Side-chain replacements in a minibinder for a pyridoxamine 5'-phosphate oxidase domain

The target, a pyridoxamine 5'-phosphate oxidase N-terminal domain-containing protein, is represented by: MPKADTLSPGAVKLLQEPQLAHFTTLMTDSAPQTTPVWVDVEPDGSHVLINTADARLKMQNIERDPRVSVSVVDRGNDWRYALVRGTVVERRHDGADDHIDKMAQKYLGQERYPYHQPTERRVILRIKPDHVLERGV

The starting binder, 81 residues long, is: VIVDFPGRKQALNLVQALALRGQMFADGKLNPWQARAAVVAPLSDFSEEDIEAARRHKEQLKRETGIRDPIAIRLLDRALR

Co-folded model of the target and the binder:
């Protein structure tokens, strides 16, 4: 997988679409743990964004080891995809509720995120790429 | 009638996540692909210990969420079987 610290404009477009992403984190025994997630990206391709909640398994994993991967394949075209290996460089709570509402609009067509839980706090994970493989983008 | 147990907070968070998705399904707000994913996504983001605690205490945790819709309950029960 080639070294790169940004996604191309074509990969940014792919991640801005309502594509499902597979997000991989490392368990305490270094085994991979993969979860299906909604995905976003900064417009300049500098960071991949994932919105999650505090205390989830993926959060526990990245607190120990911030190395992650993100795989996005176009749901209508197997030949169009972006594979990202990187590091979680920030866990941002500020603006995370607004961001998950943006994701609810993108993925569900709902103005607001319908799964808010008062016992959980939303967080944006900012992922800095260090290796990127892109095809068909 | 609510009994505390180790891991109750996370087990409740899991059951609540499933209940909210079950309600969206019951309201007709999920397409078939989203409905199938509603089981997998929360289960993939909690530890096996949290999932087992949720199974063991499922009826209490269901009461704590206040879920009442029979379609939503059926989806939740299937997810935790």
């Amino acid at each position: 997988m080639p070294k790169a610290d940004t996604l191309s404009p074509g990969a940014v477009k792919l991640l801005q679409e309502p594509q499902l992403a597979h997000f991989t984190t490392l368990m305490t025994d270094s085994a991979p743990q993969t979860t299906p997630v909604w995905v976003d990206v900064e417009p300049d391709g500098s960071h991949v964004l994932i919105n999650t909640a505090d205390a989830r398994l993926k959060m526990q994993n990245i607190e120990r080891d911030p190395r992650v991967s993100v795989s996005v394949v176009d749901r209508g075209n197997d030949w169009r995809y972006a594979l990202v290996r990187g590091t979680v460089v920030e866990r941002r709570h500020d603006g995370a509720d607004d961001h998950i509402d943006k994701m609810a609009q993108k993925y569900l067509g709902q103005e607001r995120y319908p799964y808010h839980q008062p016992t959980e706090r939303r967080v944006i994970l900012r992922i800095k790429p260090d290796h990127v493989l892109e095809r068909g983008v | 009638v609510i009994v505390d147990f180790p891991g109750r907070k996370q087990a409740l968070n899991l059951v609540q996540a499933l209940a909210l998705r079950g309600q969206m399904f019951a309201d007709g707000k999920l397409n078939p692909w989203q409905a199938r994913a509603a089981v997998v996504a929360p289960l993939s983001d909690f530890s096996e210990e949290d999932i087992e605690a949720a199974r063991r205490h499922k009826e209490q945790l269901k009461r704590e969420t206040g879920i009442r819709d029979p379609i939503a309950i059926r989806l939740l029960d299937r997810a935790l079987r």

The site on the target combines a loop bearing Y113, P114 and Y115, a helix bearing Y107 and L108, and a charged region that includes R56, K58, E120 and R122. The binder faces it with two helices and their adjoining loops. Every structure and outcome here reflects a computer model's view of the interface, and none is measured. Each design makes one replacement in the parent sequence, meaning the best sequence so far, and is judged against it.

L30V probably leaves the binder holding the target far less tightly. In the starting binder, this loop leucine only grazes the target's L108 and Y115. With the shorter valine, the binder cannot be placed reliably on the target, a larger effect than such light contacts explain.

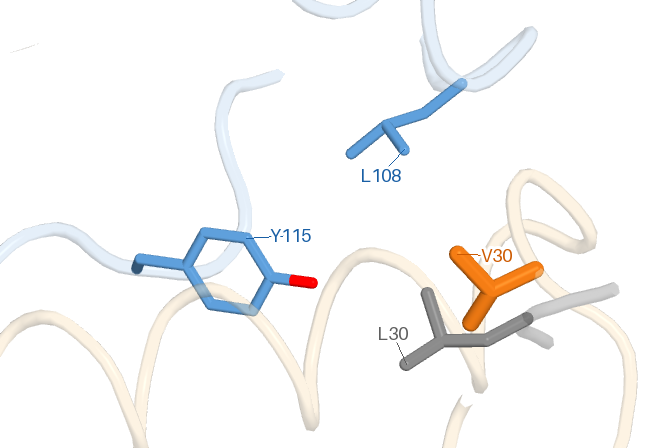
L30V is overlaid on the earlier pose, with the old side chain gray, the new one orange and target residues L108 and Y115 blue. Each close-up shows one of several predicted models, with close polar atoms joined by dashes; the text follows the consensus of the predictions, so the two can differ.

For D45V, the predicted outcome is a large loss of affinity. The aspartate, in the binder's second helix, forms salt bridges with the target's R56 and K58 and hydrogen bonds to the nearby backbone. The valine design has no dependable bound position, plausibly because a nonpolar side chain cannot pair with those positive charges.

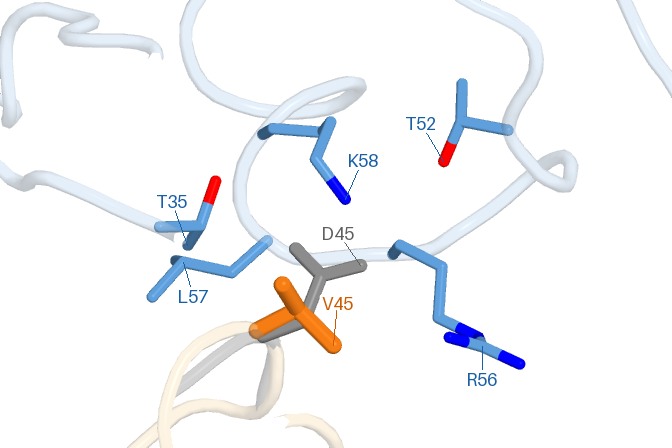
D45V is overlaid on the earlier pose near target residues R56, L57 and K58.

L30K greatly weakens predicted binding. Lysine brings a charge to where leucine brushes the target's L108 and Y115, and again no convincing complex forms. Since uncharged valine also fares badly, charge alone is unlikely to be the reason.

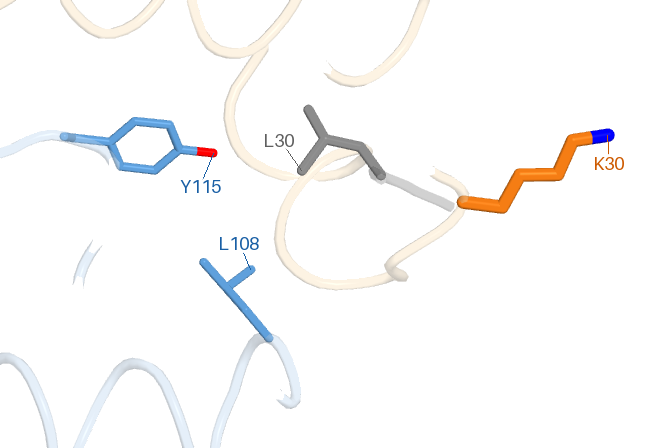
L30K is overlaid on the earlier pose beside target residues L108 and Y115.

S47A is expected to leave the binder attached much more weakly. This loop serine makes only glancing contact with the target's L57, yet without its hydroxyl the binder's placement becomes uncertain. The contacts do not say why.

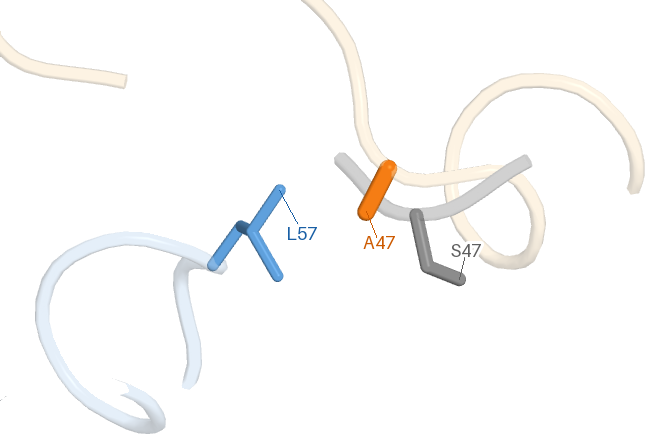
S47A is overlaid on the earlier pose next to target residue L57.

For L20W, the prediction is a steep drop in affinity. Leucine in the binder's first helix rests against the target's Y115 and Q117. Tryptophan may be too bulky for that space, and the design has no clear docking arrangement. The starting binder remains the parent sequence.

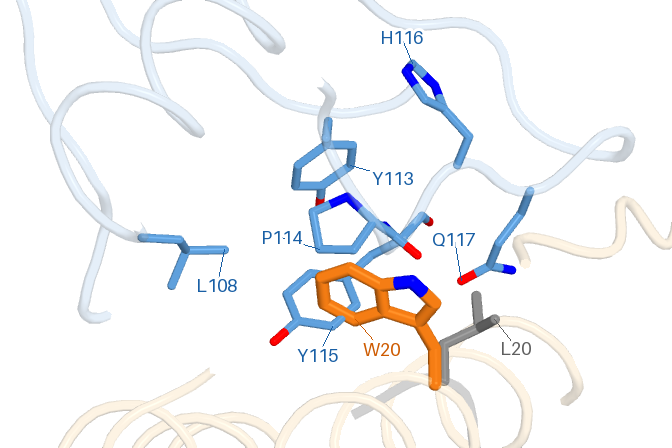
L20W is overlaid on the earlier pose with target residues L108 and Y113 through Q117.

R21V greatly strengthens predicted binding. Both side chains lie against the target's Y115 from the first helix, but hydrogen bonds appear elsewhere: from the backbone of binder A38 to target Y115, and from binder D45 to target T52. A compact nonpolar group may let the binder settle around the tyrosine better than a long, charged one does. This design becomes the parent sequence, with several contacts rearranged.

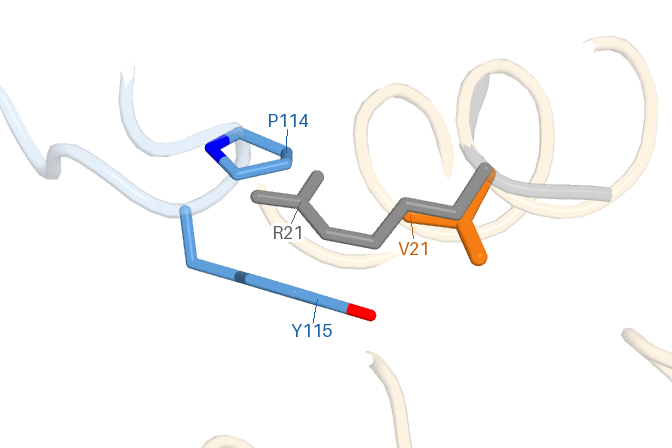
R21V is shown near target residues P114 and Y115, with the old binder overlaid on the new pose.

N13H is predicted to leave the binder holding about as tightly. In the parent sequence, this first-helix asparagine just reaches the target's Q117, whereas histidine leans on its P118. The exchange brings no evident advantage, so asparagine stays.

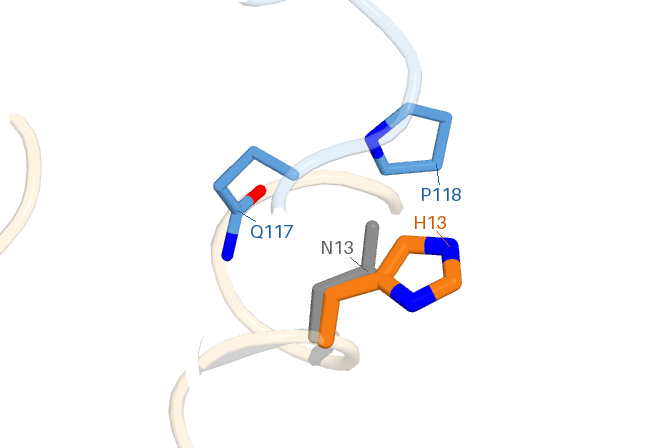
N13H is shown with target residues Q117 and P118.

For W33R, the computed outcome is a loss of affinity. Tryptophan in the second helix spreads its broad ring against the target's P18, R75 and Y107. Arginine keeps only the R75 contact, and the binder's R36 also comes near that positive residue. Lost packing and charge repulsion probably outweigh a new contact between binder A37 and target Y107.

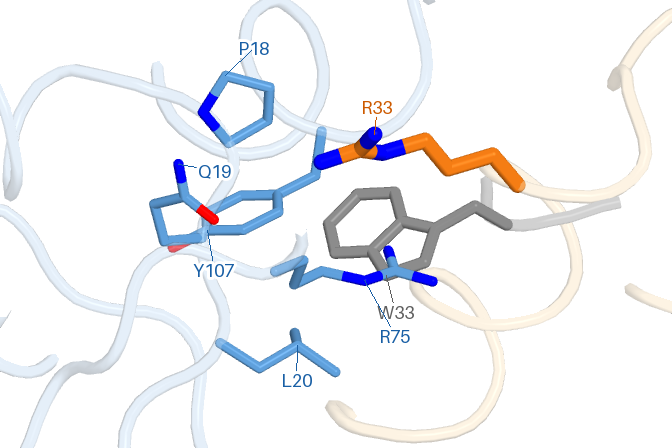
W33R is shown among target residues P18, L20, R75 and Y107.

P42I strengthens modelled binding. Either residue meets the target's Y115 from the second helix. Binder N13, M24 and A37 gain contacts with target P118, Y115 and Y107, respectively, while Y115 loses its contact with binder A17 and its hydrogen bond to binder A38. Proline lacks the backbone NH that a regular helix uses, so removing it may let this helix seat better. The parent sequence now carries R21V and P42I.

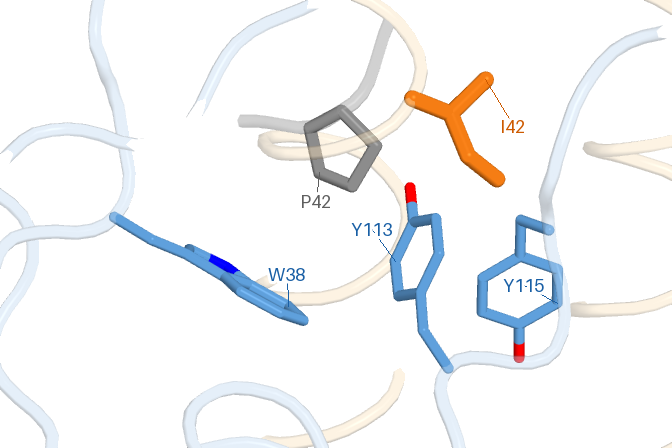
P42I is shown with target residues W38, Y113 and Y115.

F46L leaves the binder's expected grip about the same. The loop phenylalanine lies against the target's Q117, while leucine finds no lasting partner. That contact therefore seems to contribute little, and the replacement is not kept.

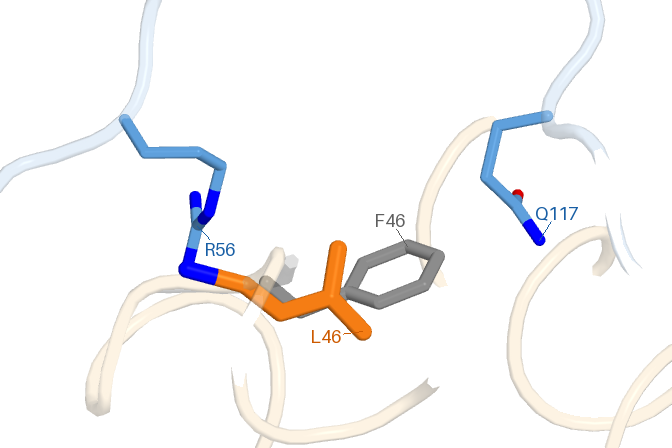
F46L is shown near target residues R56 and Q117.

For K29E, the prediction is essentially no change in affinity. This loop position hydrogen bonds to the target's Q110 through its backbone in both designs, which likely explains why reversing the side chain's charge matters so little. Lysine stays.

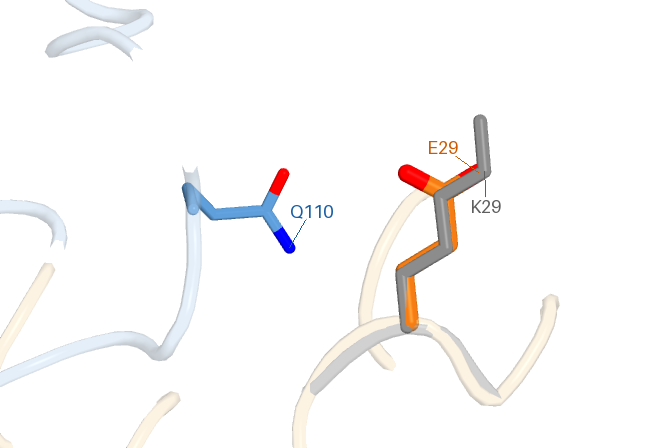
K29E is shown beside target residue Q110.

D45E leaves predicted binding much as it is. In the current parent sequence, the aspartate hydrogen bonds to the target's A53 and R56 and forms a salt bridge with its R122, close to the negative E120. The longer glutamate gives up A53 but keeps the R122 bridge and adds one to R56. Read alongside D45V, this suggests that negative charge matters more than exact length. Aspartate is retained.

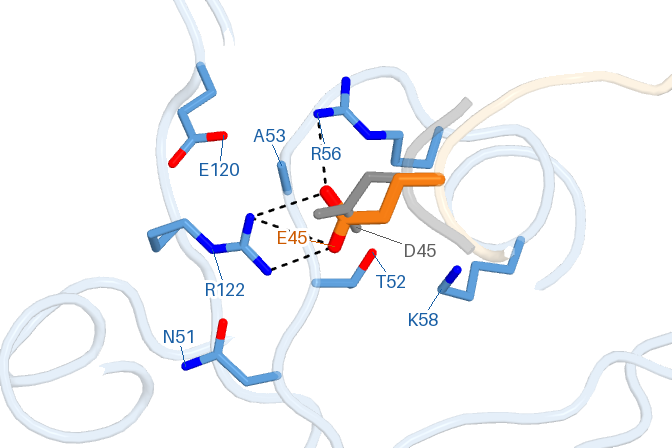
D45E is shown among target residues A53, R56, E120 and R122.

A41V is expected to leave the binder bound about as firmly. Alanine in the second helix sits against the target's W38, and valine reaches its Y113 as well. However, binder D45 loses its backbone hydrogen bond to target R56. The two changes may cancel, and alanine stays.

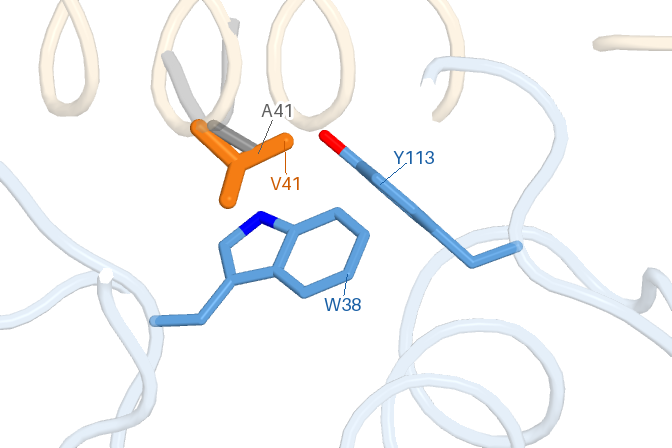
A41V is shown with target residues W38 and Y113.

For L30I, computed affinity is roughly unchanged. Leucine now nestles against the target's L108, while isoleucine meets its Q110 instead. Isoleucine preserves both size and nonpolar character, unlike valine or lysine, but it also enters a different parent sequence that may simply be more forgiving. Leucine is retained.

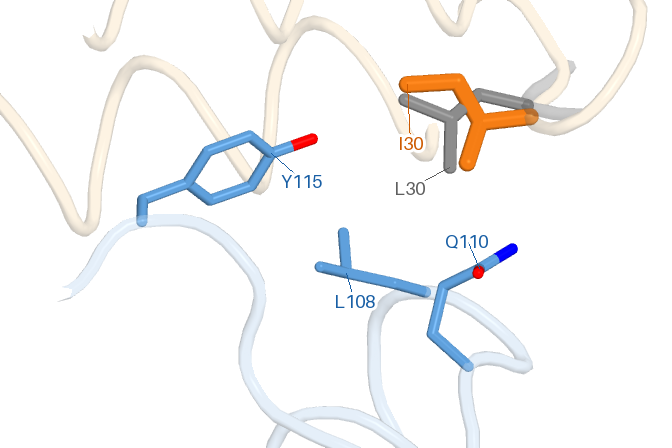
L30I is shown near target residues L108, Q110 and Y115.

I42V leaves modelled binding about level. Valine maintains the contact with the target's Y115, and binder A41 picks up target Y113. This fits the idea that a branched nonpolar residue serves better here than proline, with some latitude in size. Isoleucine stays.

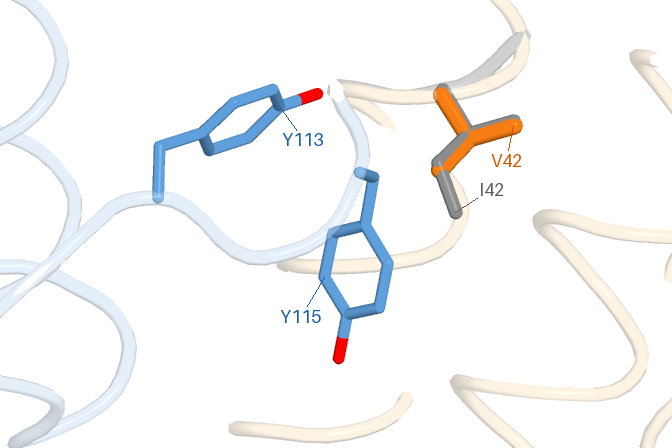
I42V is shown beside target residues Y113 and Y115.

V21Y is predicted to leave the binder holding less tightly. Valine touches the target's Y115, whereas the larger tyrosine lies against its L108 and P114. Binder A17 gains a contact with Y115, but binder M24 and A38 lose theirs, and binder N13 parts from target P118. As with arginine, a large side chain here seems to disturb the fit around Y115.

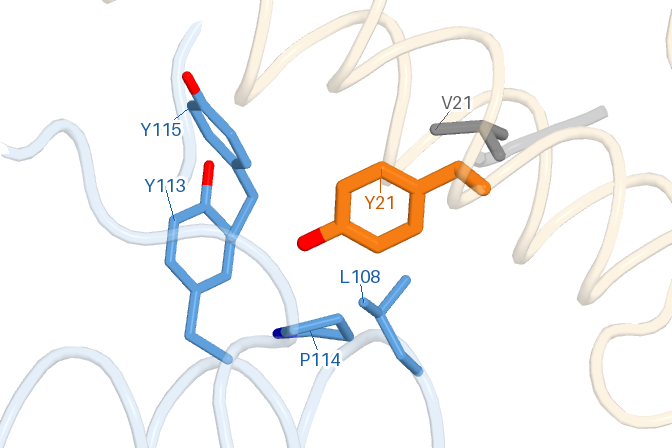
V21Y is shown among target residues L108, Y113, P114 and Y115.

The best design overall carries R21V and P42I. Its interface is modelled with confidence, and it is predicted to bind far better than the starting binder. Its sequence is: VIVDFPGRKQALNLVQALALVGQMFADGKLNPWQARAAVVAILSDFSEEDIEAARRHKEQLKRETGIRDPIAIRLLDRALR

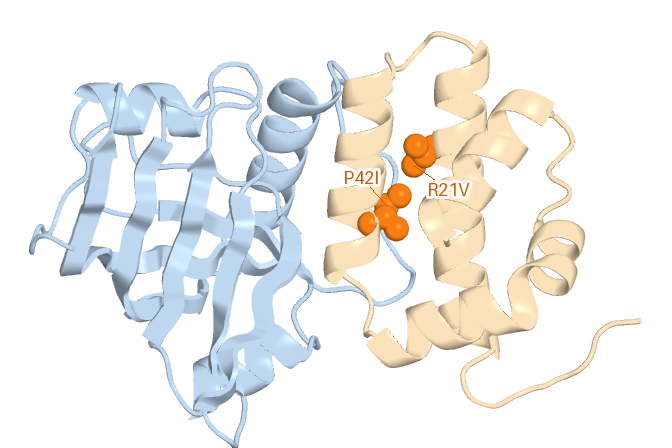
The whole final complex shows the target in pale blue and the binder in pale orange, with binder V21 and I42 as orange spheres.

The predictions favor a binder that surrounds the target's Y115 with nonpolar side chains: L20, V21 and M24 from the first helix, and A38 and I42 from the second. Position 21 does best with compact valine, and position 42 with isoleucine or valine. Beyond this cluster, they favor tryptophan at 33 against the target's P18, R75 and Y107, an acidic residue at 45 near the target's arginines, and leucine or isoleucine at 30. Binder positions 13, 29, 41 and 46 each tolerate the one replacement tried.

The predictions argue against tryptophan at 20, arginine or tyrosine at 21, arginine at 33, proline at 42 and valine at 45. Valine or lysine at 30 and alanine at 47 also fare badly, although, like the replacements with tryptophan at 20 and valine at 45, they are examined only in the starting binder.